The target is a YetF domain-containing protein from an unclassified Rhizobium.

Target sequence: MFGIDIGLSYFKRWAPGAARYMDGAPTVLISDGEVDFRAFHRARVSLDDVLTAARQNQGLERLEQIKSAVLEADGAVSIIPVS

Starting nanobody, numbered sequentially along the chain: ELQLVESGGGLVQAGGSLTVSCAASGFAIKYLTIGWSRQAPGKERELVAAISKDGSTNYADTVKGRFTISRDNAKNTLYLQMNSLKPEDTAMYYCAANPLLGANYDLEKFKYWGQGTQVTVSG

Here is the predicted structure of the unmutated complex.
Amino acid sequence: MFGIDIGLSYFKRWAPGAARYMDGAPTVLISDGEVDFRAFHRARVSLDDVLTAARQNQGLERLEQIKSAVLEADGAVSIIPVS
Amino acid sequence: ELQLVESGGGLVQAGGSLTVSCAASGFAIKYLTIGWSRQAPGKERELVAAISKDGSTNYADTVKGRFTISRDNAKNTLYLQMNSLKPEDTAMYYCAANPLLGANYDLEKFKYWGQGTQVTVSG
């Protein structure tokens, strides 16, 4: 299953008991370069966590390079960089 | 949700000094462009001072050399030190944050605002 492989590779970066990939809905944390403060609060995710994912998955070092960030149901953070 | 609460406003004589503070909660301001806007009676709002994630600052020409913006990331608090105050500095001062990543000082992009604190400078 495609989602299982991606989710498991990121899972260890979120606290023990992070949601299994099948239990939650994706949460949009950053859209079109804008931070959704309420989404970060509800997801209990810090912007440092998003930067870590951006560095690991896309080689991005700066927040300004992020267009979108989504916390996936399995606890992984998907990053779409600015073009 | 990001909340911004201003304090420290008051009445001060021309030539005096005053510090206003903005306590932020719900998100760390160290990642944001955040600043101070003011609106005097009968005038449009204007960006007074702003600071970006990397510490770069932007000041309105009318306050350069007199006002200093700073922040304390550990306290999640933004400050504006106002020196050499003039009657024309009289306004409601608002803390405002720009949700866009990266430095952007366009006032219309500051979408999150506090309720304001009044600064009145008497001549």

None of these binders has been made or assayed, so every structure and binding effect here is a prediction.

The first design is F27M+Y31F+L100V+Y112F. In the starting binder, F27 in CDR1 lies against target V35, F37, F40 and L47, while Y31 touches target L47 and L63 and hydrogen-bonds to D48. In CDR3, L100 rests on target E34 and Y112 on target F37. Together, the replacements are predicted to render the binder neither more nor less potent at binding.

Each new side chain keeps the same neighbors, although F31 has no hydroxyl to bond with target D48. Binder L101 gains packing against target G33, and binder K111 loses its salt bridge to target E34. These hydrophobic replacements seem tolerable as a set, though gains and losses could be cancelling. The starting sequence remains the working design.

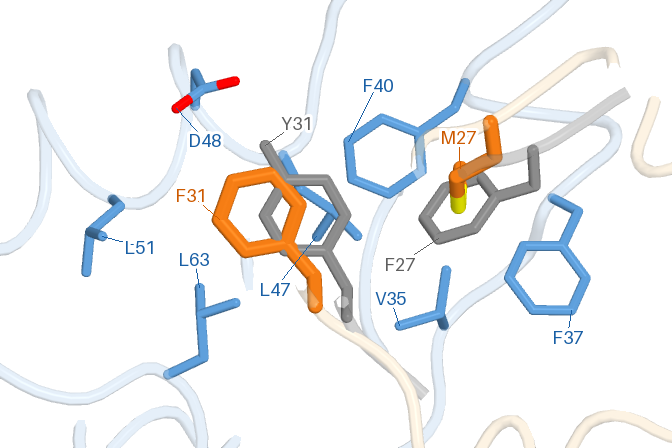
F27M and Y31F beside target V35, F37, F40, L47, D48 and L63, with old side chains gray, new ones orange and target residues blue. Only one of the repeated predictions is pictured each time, with dashes for its possible hydrogen bonds; some don't hold up in repeat predictions, and the text doesn't count them.

Next is Y31L+K53V+L101F+K111Y. Binder Y31 and K53 both touch target L63, and K111 pairs with target E34. Binder L101 sits among target I30, V35 and L63, with a backbone hydrogen bond to G33. This variant's predicted engagement with the target fades sharply. No reliable bound arrangement emerges, and with a ring removed, two rings added and two positive charges lost, no single replacement can be blamed.

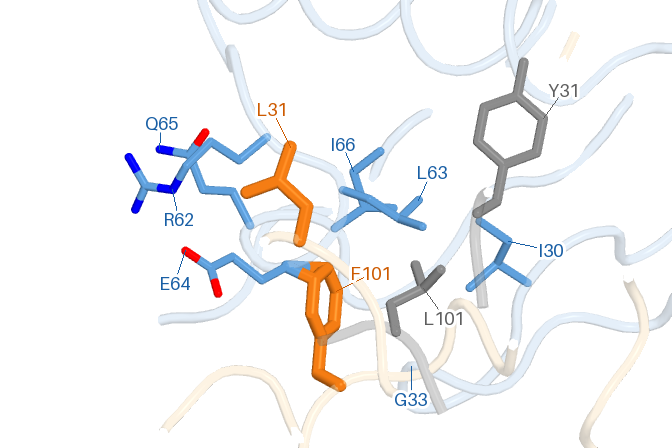
L101F and Y31L, with target I30, G33, L63, E64 and I66.

P99K changes a CDR3 proline that contacts target E34 and F37 and makes a backbone-to-backbone hydrogen bond with target V35. For this mutant, predicted target binding is greatly diminished. The lysine cannot be placed with confidence. A positive charge near target E34 looks reasonable on paper, but the proline ring probably matters more, both as a compact surface against target F37 and as a restraint on the loop's backbone.

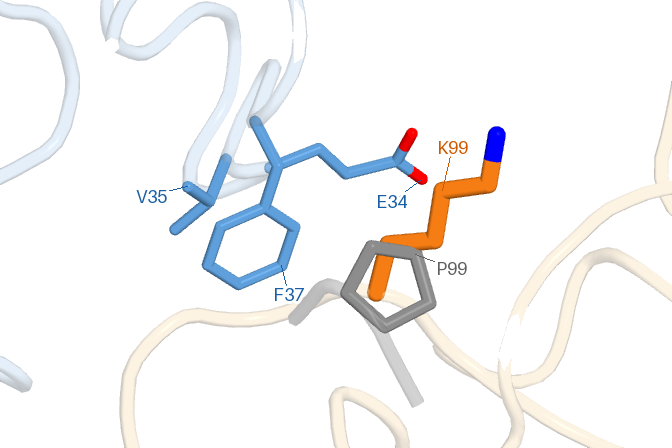
P99K next to target E34, V35 and F37.

L32Q puts a polar amide in place of a CDR1 leucine that leans on target F37. With the working design as reference, computed affinity decreases steeply. The binding geometry becomes uncertain. Glutamine is not far from leucine in size, so the likely problem is polarity: an amide gives up favorable contacts with water to lie against a phenyl ring and gets little back.

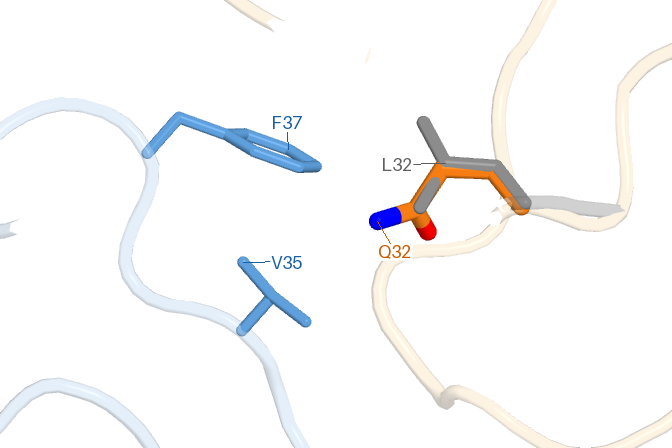
L32Q laid onto the earlier design's pose, near target V35 and F37.

F27Y+Y31T+P99L+G102S alters two loops. Binder F27 and Y31 share target L47, P99 sits against the target's E34, V35 and F37, and G102 only grazes target E64. The combination is expected to render the binder far less potent at binding. There is no dependable pose to inspect. Losing the proline could be enough, given P99K, but the other three replacements may contribute too.

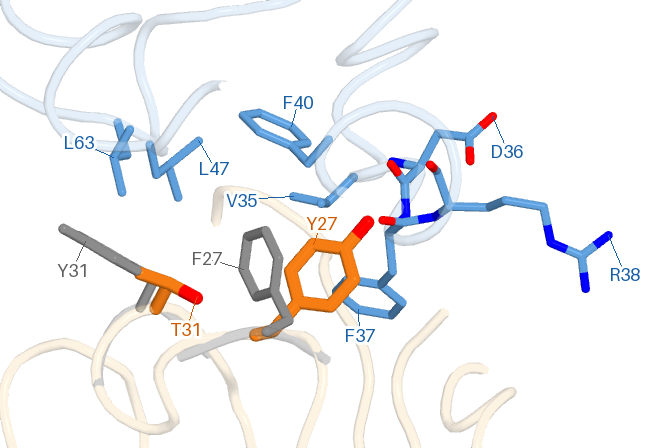
F27Y and Y31T overlaid on the earlier pose, with target V35, F37, F40, L47 and L63.

L32W returns to the binder leucine beside target F37, this time with a large aromatic side chain. The variant's modelled engagement with the target fades drastically, and its contacts cannot be trusted. Since tryptophan is hydrophobic, polarity alone cannot account for both this result and L32Q. A reasonable inference is that the site needs something both nonpolar and modest in size.

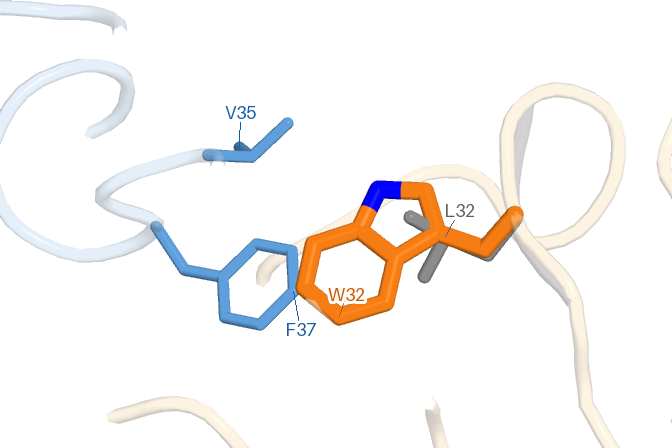
L32W superimposed on the earlier pose, beside target V35 and F37.

In Y31T+L100V+L101F+K111T, the outgoing binder residues Y31 and L101 both touch target L63, while L100 and K111 both meet target E34. Predicted target binding is diminished for this mutant, which has no well-defined placement. As in the earlier design containing L101F, that replacement comes with changes at binder positions 31 and 111, so their effects cannot be separated here.

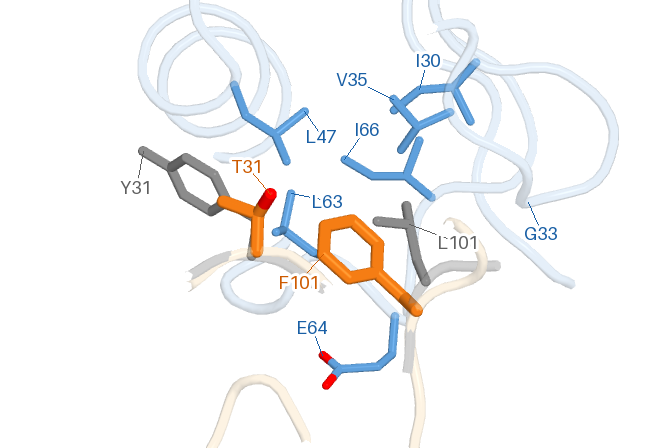
L101F and Y31T laid onto the earlier pose, among target I30, G33, V35, L47 and L63.

G102Y adds a large side chain where the binder's glycine hardly reaches target E64. Relative to the working design, predicted affinity is maintained. The tyrosine settles against target E64, and neighboring binder L101 picks up packing with target G33. There appears to be room at position 102, but filling it with a neutral ring brings no clear benefit, and the replacement is not kept.

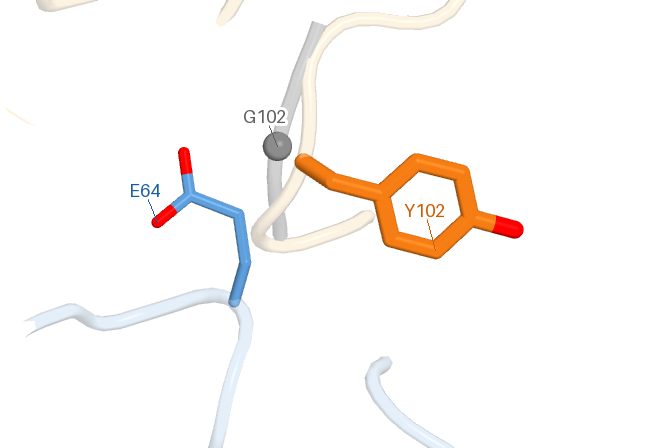
G102Y alongside target E64.

L101F now appears alone, changing the binder leucine that nestles among target I30, V35 and L63. It renders the binder less potent in the prediction, with no convincing bound pose. The branched leucine may fit this hydrophobic patch in a way that a longer, flat ring cannot. L101F could therefore account for some of the loss in both combinations that contain it.

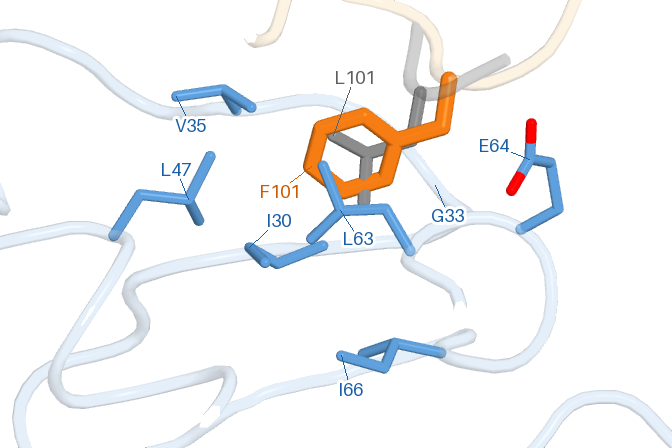
L101F among target I30, G33, V35, L47 and L63.

Y31I removes the binder ring that covers target L47 and L63, along with the hydrogen bond to target D48. This variant's engagement with the target is predicted to fade. Where the isoleucine would sit is unclear. Phenylalanine is tolerated here in the first design, albeit with other replacements, which suggests that a flat ring matters more than the hydroxyl or hydrophobicity alone.

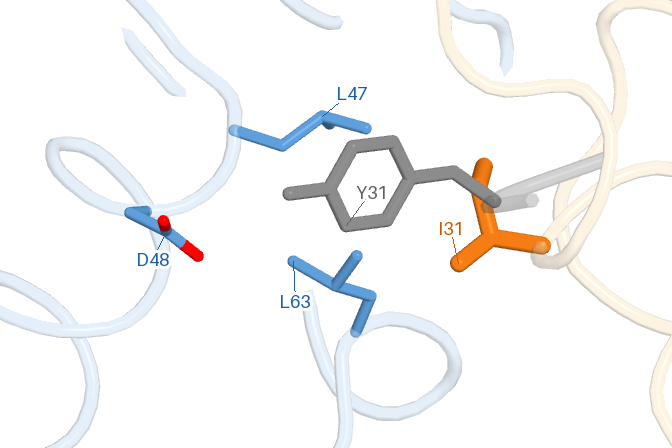
Y31I with target L47, D48 and L63.

G26R introduces arginine at a CDR1 glycine that has no consistent contact with the target. In this mutant, computed target binding is preserved. The arginine only brushes target H41, and binder E1 loses its salt bridge to target R38. Position 26 is probably too peripheral to offer much, and that salt bridge seems dispensable. The glycine stays.

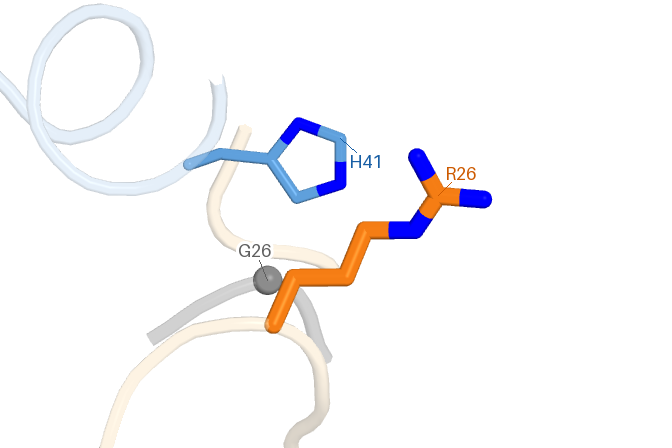
G26R near target H41.

L100N puts a small polar side chain in place of the binder leucine lying on target E34. Measured against the working design, modelled affinity holds level. The asparagine still contacts target E34 and adds a hydrogen bond to the backbone of target D32. Position 100 apparently need not be hydrophobic, though the new bond may only repay the cost of stripping water from the amide. It is not carried forward.

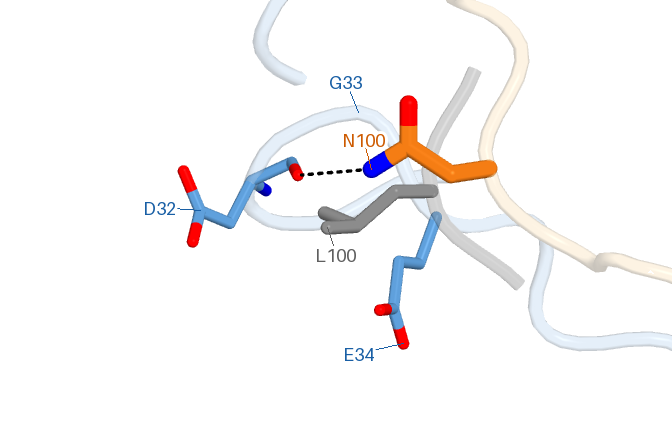
L100N beside target D32, G33 and E34.

K111R exchanges one positive residue for another at the binder's salt bridge with target E34. The prediction has it leaving the binder no more and no less potent. Arginine forms the same bridge, so either side chain seems able to supply the charge. The working design is still the starting sequence.

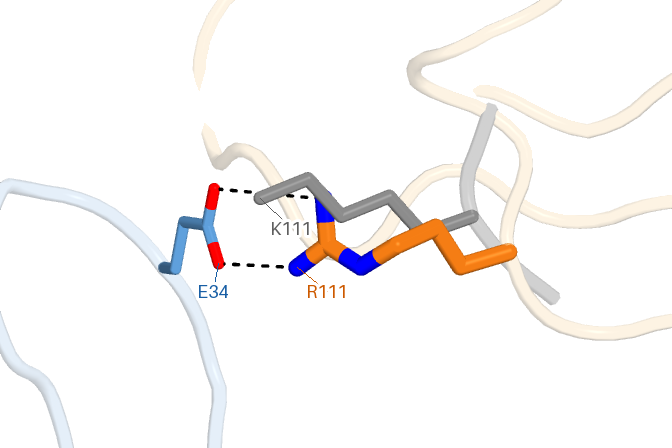
K111R and target E34.

L101P places proline where the binder's leucine contacts target I30, V35 and L63 and pairs its backbone with target G33. The variant's computed engagement falls away sharply, and no credible complex results. Proline lacks both leucine's reach and a backbone NH, and it restricts the loop's shape, so it could disrupt the packing and the backbone pairing together.

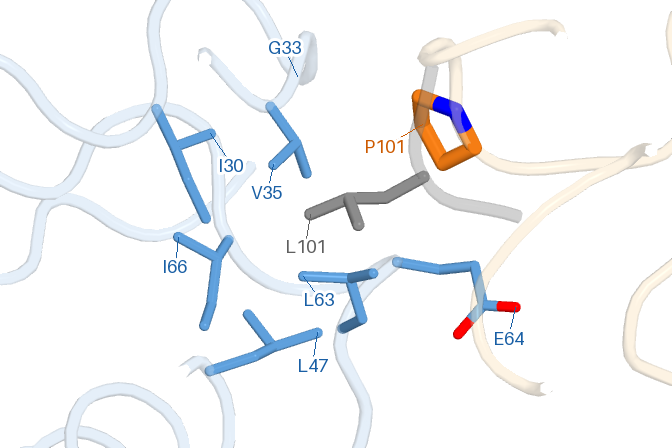
L101P with target I30, G33, V35 and L63.

G102R revisits the binder glycine at the fringe of target E64. For this mutant, predicted target binding is enhanced. The arginine lies against target E64. Tyrosine does that too without a gain, so a positive charge near the glutamate is a plausible explanation, although no salt bridge is seen. G102R joins the working design.

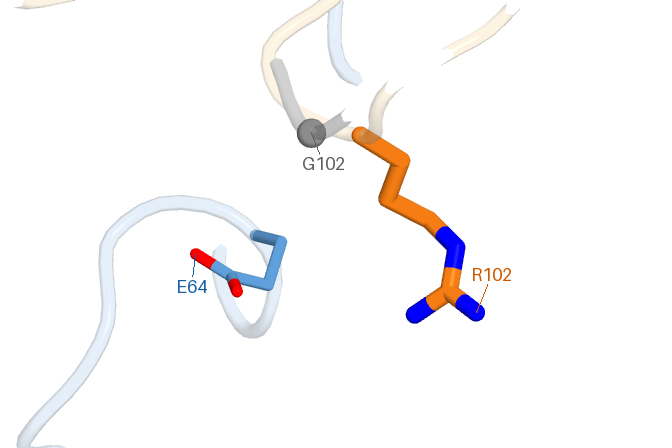
G102R next to target E64.

On that background, L100H replaces the binder leucine resting on target E34. With the updated working design as reference, predicted affinity increases. The histidine hydrogen-bonds to the backbone of target D32 and fits against both G33 and E34 of the same target loop.

Asparagine makes that hydrogen bond without improving the prediction, so the ring's broader contact may be the difference. The comparison is imperfect, because the asparagine design lacks R102. The working design now carries L100H+G102R.

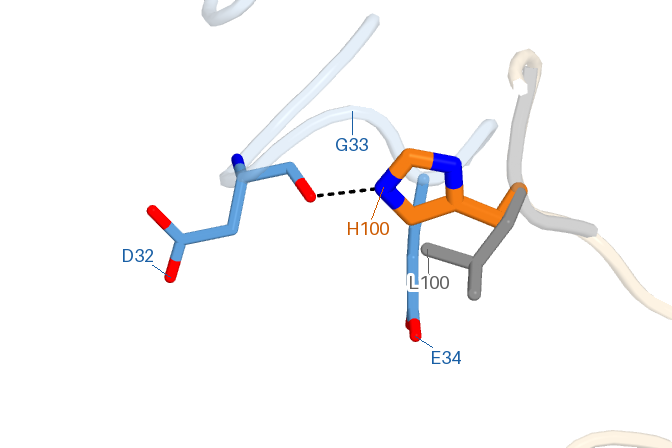
L100H alongside target D32, G33 and E34.

L101F is tried again, now between binder H100 and R102, where the leucine still contacts target I30, V35 and L63. It is predicted to render the binder much less potent at binding. This time the contacts can be read: phenylalanine keeps those partners and the backbone bond to target G33, and also reaches target L47.

These contacts do not explain the loss, though crowding or loop strain is possible. Phenylalanine fares worse than leucine in both backgrounds, so touching more of the target is no guarantee of a better fit. L101 stays.

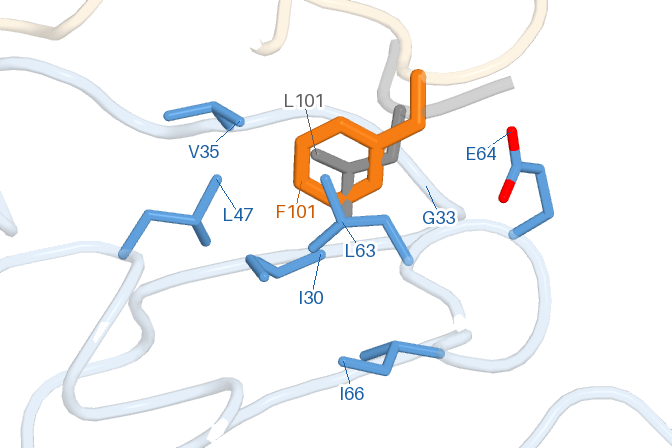
L101F surrounded by target I30, G33, V35, L47 and L63.

R102N substitutes a short neutral amide for the binder arginine, which in the current working design only skims target E64 and V82. The variant's engagement is expected to fade. Asparagine does pack against target E64, so contact alone is again insufficient. Arginine outperforming glycine and asparagine, while tyrosine merely matches glycine, fits an electrostatic contribution. R102 is retained.

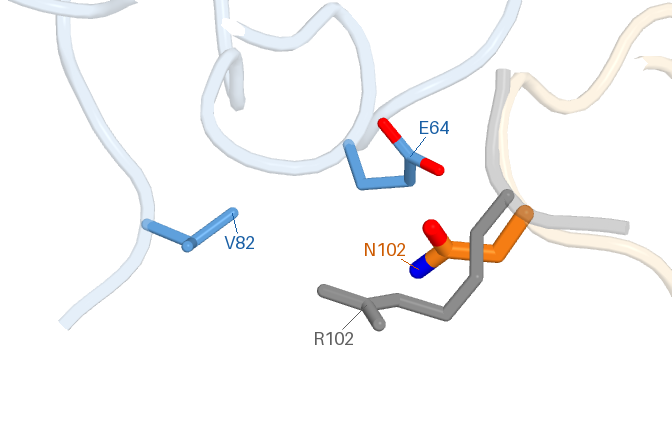
R102N with target E64 and V82.

A28S+Y31H+L32I+Y112F combines three CDR1 replacements with one in CDR3. Binder A28 has no regular target partner, Y31 meets target L47, D48 and L63, and L32 and Y112 both touch target F37. Modelled target binding is enhanced for this mutant, and all four replacements enter the working design.

Binder S28 still makes no stable contact. H31 lies against target L47, D48 and L63 and keeps the hydrogen bond to D48, while I32 and F112 stay on target F37. Elsewhere, binder K30 gains a salt bridge with target D48, and binder L2 gains contacts with target R38 and H41. Binder F27 loses target V35, F40 and L47, keeping only F37. The benefit may come from this resettling of CDR1 and the N-terminus, but it cannot be assigned to any one replacement.

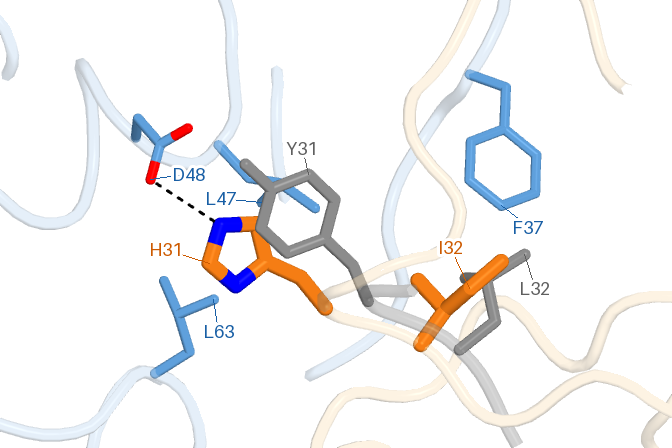
Y31H and L32I with target F37, L47, D48 and L63.

The best design overall is A28S+Y31H+L32I+L100H+G102R+Y112F. It is predicted to bind far better than the starting nanobody, and its interface is modelled with confidence.

Final sequence: ELQLVESGGGLVQAGGSLTVSCAASGFSIKHITIGWSRQAPGKERELVAAISKDGSTNYADTVKGRFTISRDNAKNTLYLQMNSLKPEDTAMYYCAANPHLRANYDLEKFKFWGQGTQVTVSG

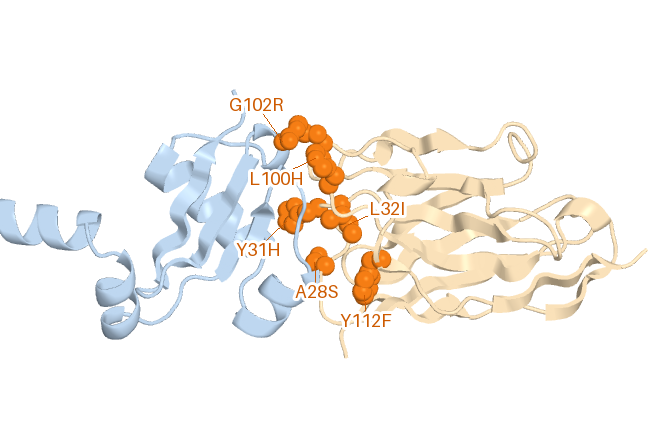
The whole final complex, with the target pale blue, the binder pale orange and side chains that differ from the start as orange spheres.

For this target, the predictions favor a binder that surrounds target F37 with nonpolar side chains, here L2, F27, I32, A97, P99 and F112. They also favor a CDR3 that pairs its backbone with target V35 and G33, through proline at binder position 99 and leucine at 101, with that leucine fitted against target I30, V35 and L63. Binder position 32 appears to need a medium-sized aliphatic residue. Position 31 seems to suit a flat ring over target L47 and L63, and tyrosine or histidine there can also bond to target D48.

The gains traceable to single replacements lie on either side of binder L101. Histidine is favored at 100, against the target loop from D32 to E34. Arginine is favored at 102, where in the final model it hydrogen-bonds to the backbones of target E64 and I66. Binder K30 and K111 complement target D48 and E34, although neither salt bridge is shown to be essential.

The predictions argue against glutamine or tryptophan at binder position 32, isoleucine at 31, phenylalanine or proline at 101, and giving up P99 or R102. They favor keeping the size and shape of the central hydrophobic contacts and adding polar or positive groups beside the target's acidic residues.